# Designing a nanobody against a PemK/MazF family toxin

The target is a type II toxin-antitoxin system PemK/MazF family toxin from Thermoplasmata.

Target sequence: MIIENLQIWSADVWFEEGTQSKPRPVIVVDSVSYSILQLTSKTEREGYVIKDWEKAGLRKPSVIRTDRLVILRESDFKDYVGTLTERDVEGFLTYLRSNPPYH

Starting nanobody, numbered sequentially along the chain: QVQLVESGGGSAQPGGSLRLSCAVSGSVGSIVLAGWFRQAPGKQRELVARINIANGSTNYADSVKGRFTISRDNGWNTVYLQSNSLKPEDSAVYYCNVEAFLSGTVLVGDYWGQGTQVTVSS

Structure prediction before any mutation:
Amino acid sequence: MIIENLQIWSADVWFEEGTQSKPRPVIVVDSVSYSILQLTSKTEREGYVIKDWEKAGLRKPSVIRTDRLVILRESDFKDYVGTLTERDVEGFLTYLRSNPPYH
Amino acid sequence: QVQLVESGGGSAQPGGSLRLSCAVSGSVGSIVLAGWFRQAPGKQRELVARINIANGSTNYADSVKGRFTISRDNGWNTVYLQSNSLKPEDSAVYYCNVEAFLSGTVLVGDYWGQGTQVTVSS
């Protein structure tokens, strides 16, 4: 299984509540450490709003939540979903530079 | 702590070719974009070519389309620019650029090499 930066996967994500949830879409931000950000279809959430979500393999308009970086194990990744288009890569990086997390 | 070192610059005749290389070293955690920019005296630095790490898609300046090719090796140790059919207007300092996440964060770093001179005689 090859996991690359900025790929979107369906993955098991643990929260501080300790309850395993159903697999959900995540985007890889560090393929060595398996650091990810979660996606949500709740478009009112703060984060980067994906413009070309359908081309990225997503079924709904989605936001990349930039407020919580999570480190997964390789075994937590289930299915490849897709990758961001070029304009969404540029938009996402611009968003992060303009909206640094941890406030 | 990412370091980029360009090589392969030099002099060429019109219609000639050069292969530029960019060696990437250091704490390379999450490279997302790699590319080449150039700057001629008195001009602004301009994009020449860029490659997206996630899907391998490429983007070229109109002035170099069909003549220049960006590529990478496995493991992202080296990024290349094959520059064919060189023209005098291609003369510039060429800079390698990488955009990457700082390891363990979502902070985006923008890393540049020191540049390599390309001179195409007129």

All structures and outcomes here are model predictions, unverified by experiment.

## 1. N52F

Problem: What does N52F, in the binder's CDR2, do to the starting design?

Solution: Predicted binding is improved, and this mutant becomes the reference. N52 only grazes the target's helical E86 and V89, whereas F52 rests against both and reaches E90, although binder L33 loosens its contact with V89. The ring probably covers V89 and the nonpolar stems of the glutamates better than a small amide can.

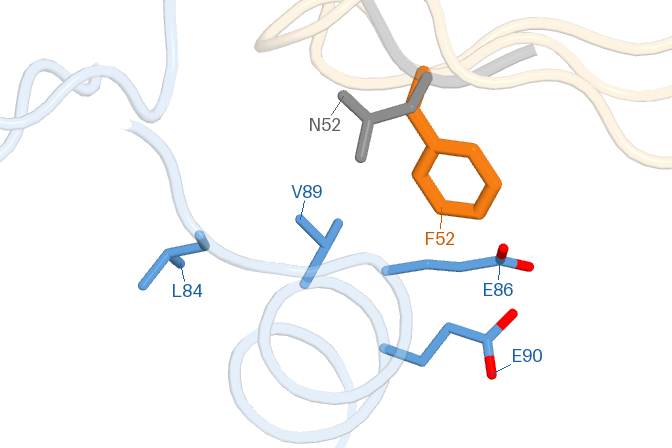
N52F beside target L84, E86, V89 and E90, with the old side chain gray, the new one orange and target residues blue. Throughout, dashed lines are the polar contacts of just the one model drawn; the text follows the consensus of the predictions, so the two can differ.

## 2. L33I/F52N/G104K

Problem: How does the binder fare with a mutation in each CDR, L33I/F52N/G104K?

Solution: Predicted binding is sharply reduced, and the model cannot place the mutant reliably. In the reference, L33 lies against target L93, F52 covers the helix and G104 brushes target L69. Giving up the ring plausibly contributes, but the three effects cannot be separated.

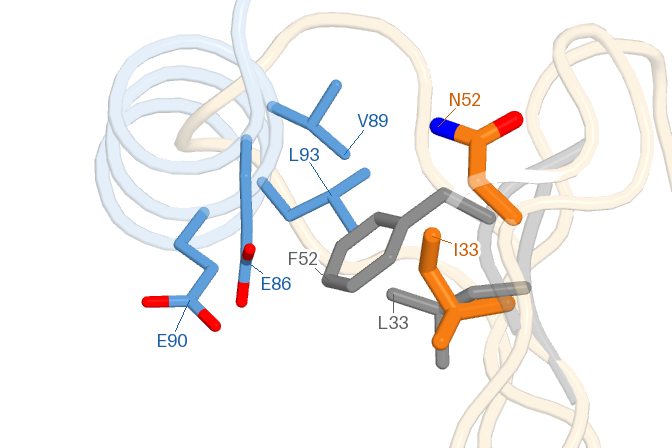
F52N and L33I, overlaid on the reference pose, with target E86, V89, E90 and L93.

## 3. L107R

Problem: What happens when L107R puts a charge into CDR3?

Solution: Predicted binding is essentially unchanged, so the reference stays. L107 leans on target P100, while R107 merely skims target Y102. The leucine's contact with the target's tail appears to be dispensable.

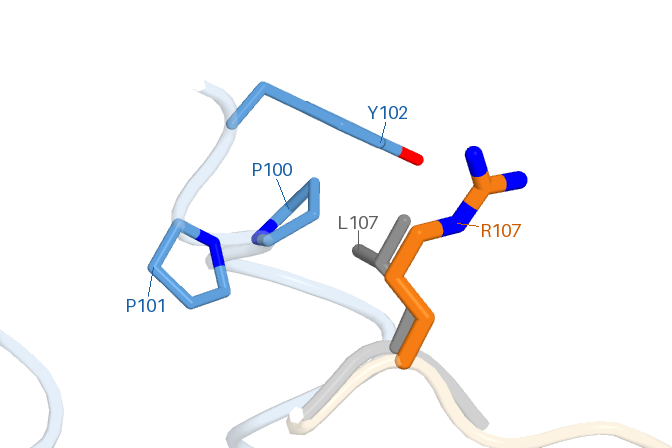
L107R with target P100, P101 and Y102.

## 4. V32R/R50K/F52I

Problem: What is the effect of V32R/R50K/F52I, spanning CDR1 and CDR2?

Solution: The calculation strongly disfavors it and finds no dependable binding geometry. In the reference, V32 sits against target L6 and L93, R50 forms a salt bridge with target E90, and F52 lies alongside. A charge between leucines, a shorter basic side chain and the missing ring could each be costly.

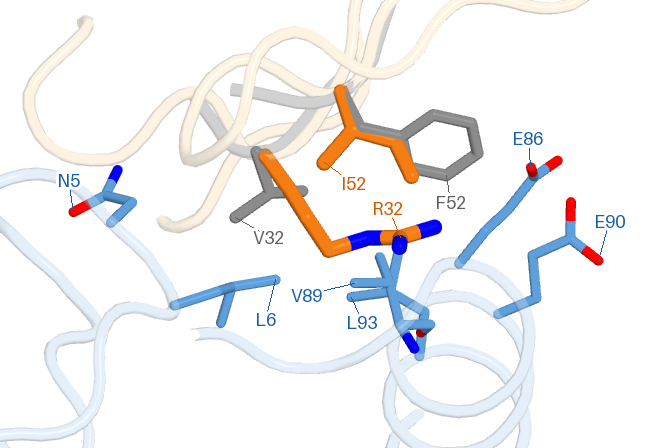
V32R and F52I, overlaid on the reference pose, with target N5, L6, E86, V89, E90 and L93.

## 5. S30N/F101W/D110N

Problem: How does S30N/F101W/D110N, in CDR1 and CDR3, compare with the reference?

Solution: It is predicted to impair binding severely, and its placement is uncertain. Binder S30 lies loosely by target N5, V29 and D30, and binder D110 just reaches target R97. F101 nestles among target L6, V29, L93 and L96. Tryptophan may crowd that hydrophobic patch, though this mutant does not isolate it.

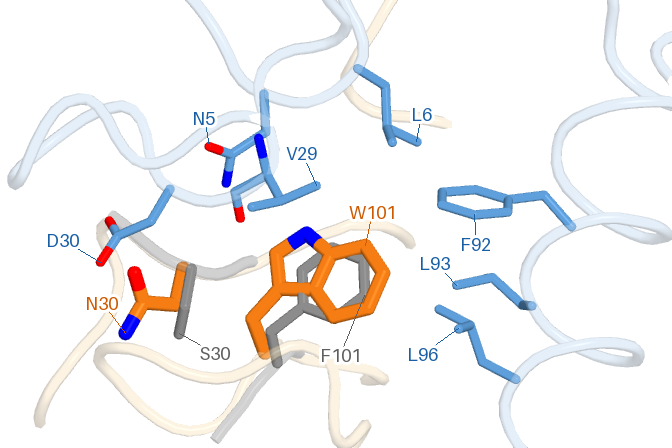
F101W and S30N with target N5, L6, V29, D30, F92, L93 and L96.

## 6. V108W

Problem: What follows from enlarging a CDR3 side chain with V108W?

Solution: Predicted binding is greatly reduced, with no trustworthy model of the complex. V108 fits against L93, L96 and R97 on the target helix. An indole is also hydrophobic, but it is probably too large for this space.

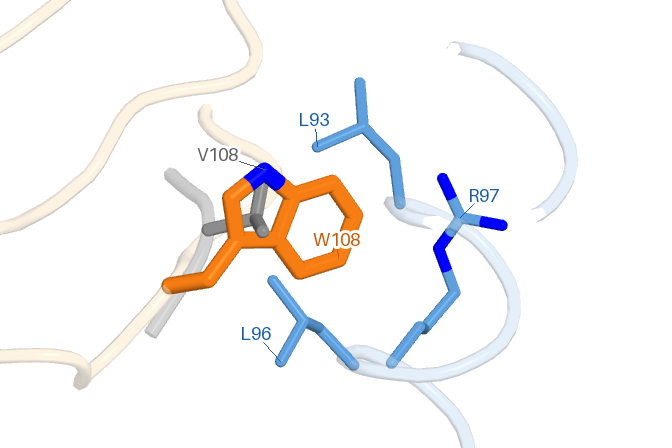
V108W with target L93, L96 and R97.

## 7. V108Q

Problem: What does V108Q do at the same position?

Solution: This too is strongly disfavored by the calculation, which settles on no clear arrangement. Glutamine would bring a longer, polar side chain to the target leucines that valine covers. Together, the two mutants suggest that position 108 needs to be both compact and nonpolar.

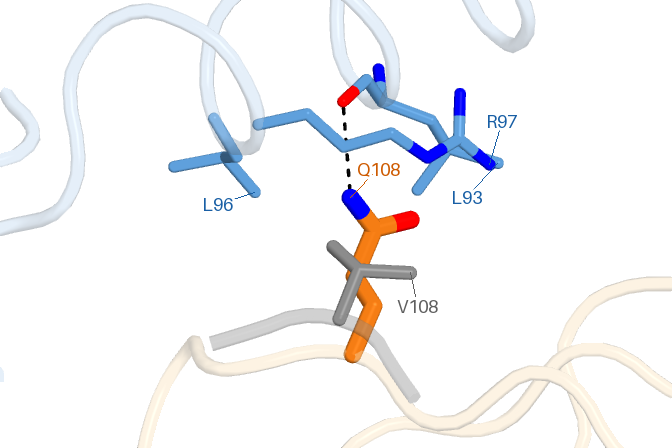
V108Q with target L93, L96 and R97.

## 8. G104A

Problem: What does one added methyl group in CDR3, G104A, change?

Solution: Predicted binding is reduced. G104 only brushes target L69, whereas A104 makes a backbone hydrogen bond to target D30, and binder F101 gains contact with target F92. These gains do not explain the result; the loop may depend on glycine's backbone freedom.

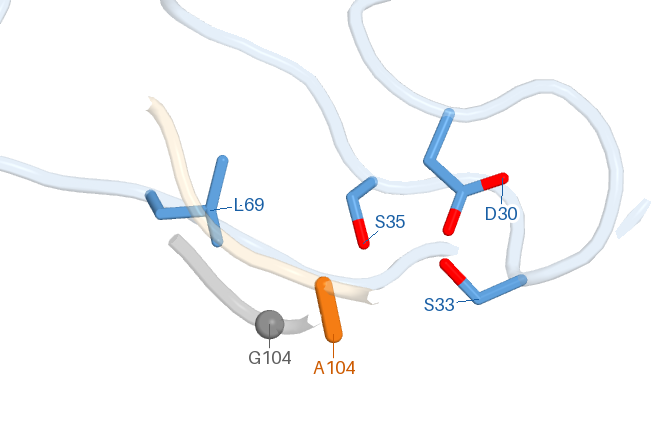
G104A with target D30, S33, S35 and L69.

## 9. S30L

Problem: How does the binder respond to S30L in CDR1?

Solution: The mutation is predicted to impair binding. Serine sits lightly near target N5, V29 and D30, while leucine presses against D30. A bulky nonpolar group next to a carboxylate probably displaces water without replacing its hydrogen bonds.

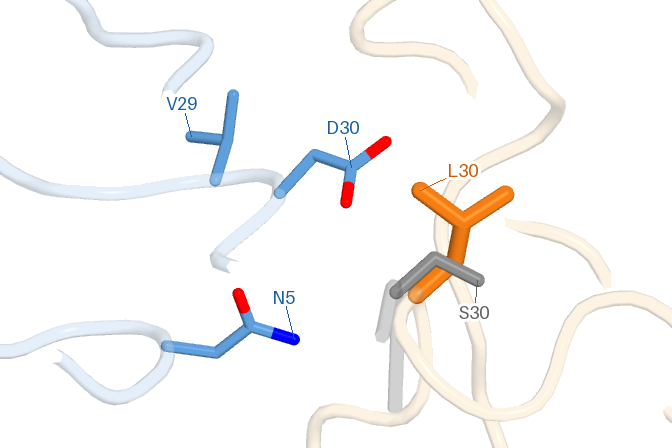
S30L with target N5, V29 and D30.

## 10. A54L

Problem: What is the result of A54L in CDR2?

Solution: It is disfavored by the calculation, and the mutant's position on the target is doubtful. A54 tucks against target L6, on a strand, and T83, in a loop. That space may hold little more than a methyl group.

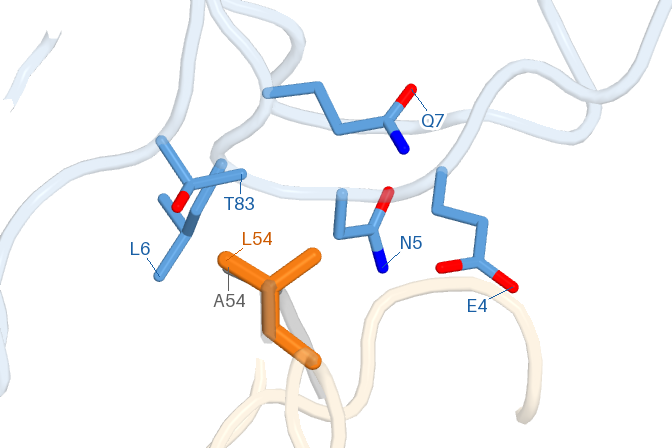
A54L with target E4, N5, L6, Q7 and T83.

## 11. A54P

Problem: How does proline fare at this site, in A54P?

Solution: Predicted binding is reduced, again without a reliable placement. Proline adds bulk where alanine meets target L6 and T83, removes the backbone NH and constrains the loop. A snug site would account for both results at position 54.

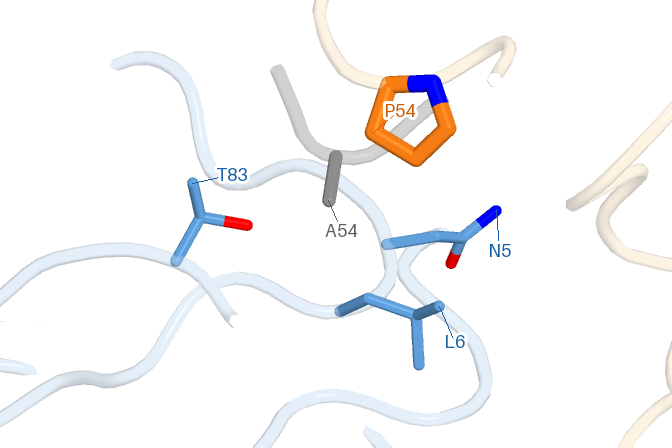
A54P with target N5, L6 and T83.

## 12. N55Q

Problem: What does lengthening a CDR2 amide with N55Q do?

Solution: Predicted binding is greatly improved, making N52F/N55Q the reference. N55 scarcely reaches the target loop at T83 and L84. Q55 lies against T83 and hydrogen-bonds to the L84 backbone, although binder G29 loses a backbone hydrogen bond to target N5. The extra methylene seems to bring the amide within range of its partner.

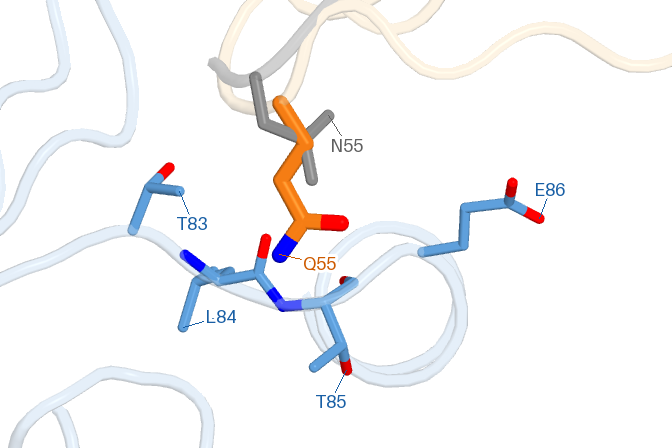
N55Q with target T83, L84, T85 and E86.

## 13. Q55G

Problem: What happens when Q55G removes that side chain?

Solution: The mutation is predicted to impair binding heavily. G55 retains only a glancing contact with target T83, and the hydrogen bond to L84 disappears. Backbone hydrogen bonds from binder G29 and S30 to target S31 and N5, respectively, also go. Like asparagine, glycine apparently lacks the reach needed here.

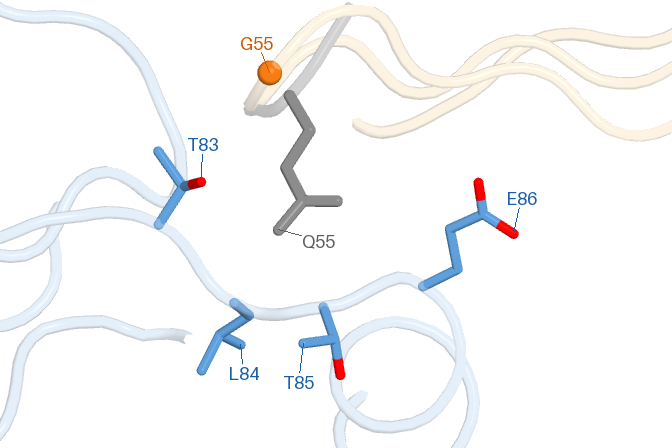
Q55G with target T83, L84, T85 and E86.

## 14. L33I/S57K/V106I

Problem: How does L33I/S57K/V106I, touching all three CDRs, compare with the reference?

Solution: The calculation favors it, and all three mutations join the reference. I33 sits firmly against target V89 and L93, which L33 only skims. I106 keeps valine's contacts with target V29, L37, L96 and P101 and adds T66. K57 loses serine's hydrogen bond to target E86 but stays against it, with no salt bridge evident.

In CDR1, the backbone hydrogen bonds of G29 and S30 to target S31 and N5 give way to bonds from the S30 side chain to target N5 and the V29 backbone. Fuller hydrophobic packing is a plausible benefit, but no single mutation can take the credit. L33I, also present in mutant 2, is evidently tolerated in this setting.

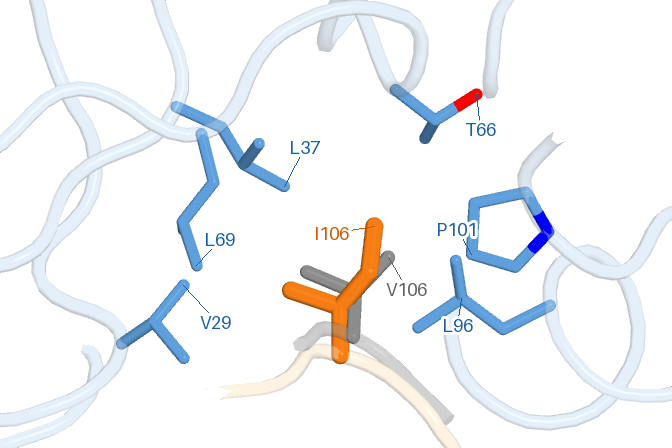
V106I with target V29, L37, T66, L69, L96 and P101.

## 15. G109I

Problem: What comes of adding a branched side chain to CDR3 with G109I?

Solution: Predicted binding is about the same, and the mutation is not kept. G109 grazes target R97, while I109 finds no lasting partner, so its bulk probably goes unused. CDR1 returns to its earlier backbone hydrogen bonds, suggesting that the two arrangements are comparable.

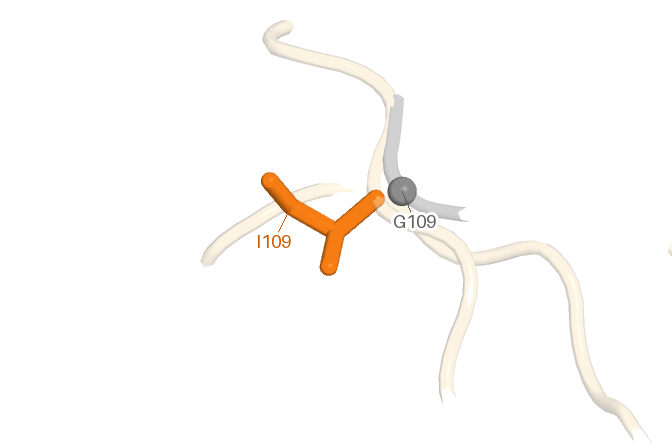
G109I, with no target residue close enough to be drawn.

## 16. F52I

Problem: What does F52I do on its own?

Solution: Predicted binding is sharply reduced. I52 still meets target E86 and V89 but no longer reaches E90. Binder R50 gains a salt bridge to E86 and binder F101 gains contact with target L93, yet these do not compensate. Hydrophobicity alone seems insufficient: the ring's breadth probably matters, and its loss may also contribute in mutant 4.

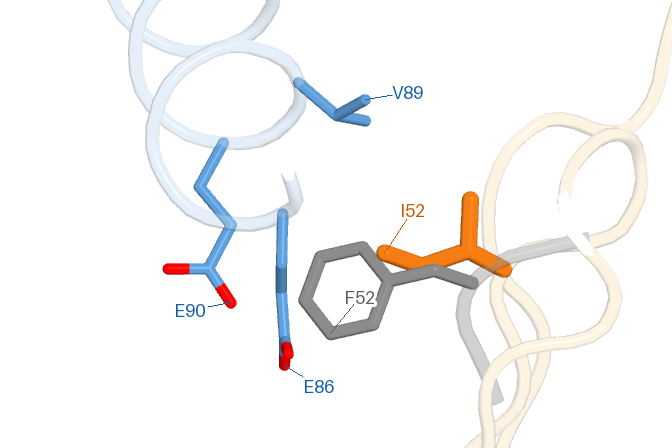
F52I with target E86, V89 and E90.

## 17. F101L

Problem: How does replacing the CDR3 phenylalanine, F101L, affect the design?

Solution: Predicted binding is effectively unchanged, so F101 stays. Phenylalanine contacts target L6, V29 and L96, while leucine keeps only V29. A new backbone hydrogen bond from binder G104 to target D30 may offset the loss. An aromatic ring appears optional here.

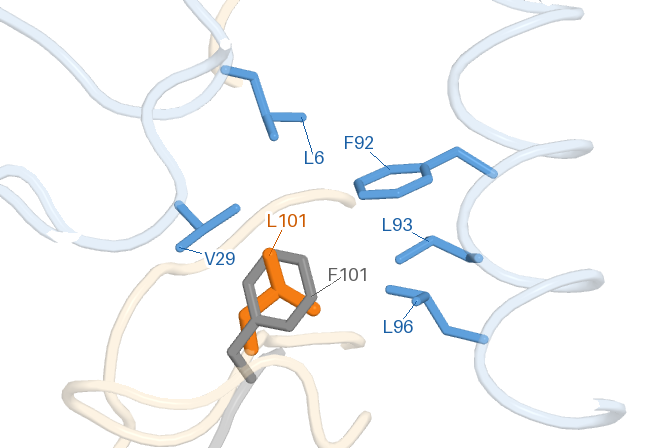
F101L with target L6, V29, F92, L93 and L96.

## What this target wants from a binder

The best design is mutant 14, carrying L33I/N52F/N55Q/S57K/V106I. Its predicted binding is greatly improved over the start, and its interface is modelled with confidence.

Final sequence: QVQLVESGGGSAQPGGSLRLSCAVSGSVGSIVIAGWFRQAPGKQRELVARIFIAQGKTNYADSVKGRFTISRDNGWNTVYLQSNSLKPEDSAVYYCNVEAFLSGTILVGDYWGQGTQVTVSS

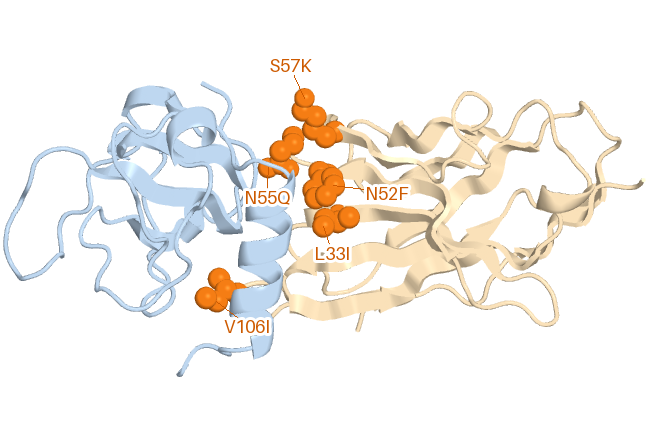
The final complex, with the target pale blue, the binder pale orange and side chains that differ from the start as orange spheres.

The predictions favor closely fitted nonpolar side chains over the target helix and neighboring strands. Binder V32, I33 and V108 gather around target L93, I106 spans the patch from V29 to P101, and position 101 accepts phenylalanine or leucine.

In CDR2, they favor a broad ring at 52, across target E86, V89 and E90, and a glutamine at 55 that reaches the L84 backbone. Polar contacts complete the modelled interface: binder R50 and E99 pair with target E90 and R97, respectively, N59 hydrogen-bonds to target E86, and S30 to target N5. Their individual importance is less certain.

The calculations argue against leucine at binder position 30, leucine or proline at 54, alanine in place of G104, and bulky or polar replacements for V108. They also disfavor giving up the ring at 52 or shortening Q55. The mutations tried at 107 and 109 make little predicted difference.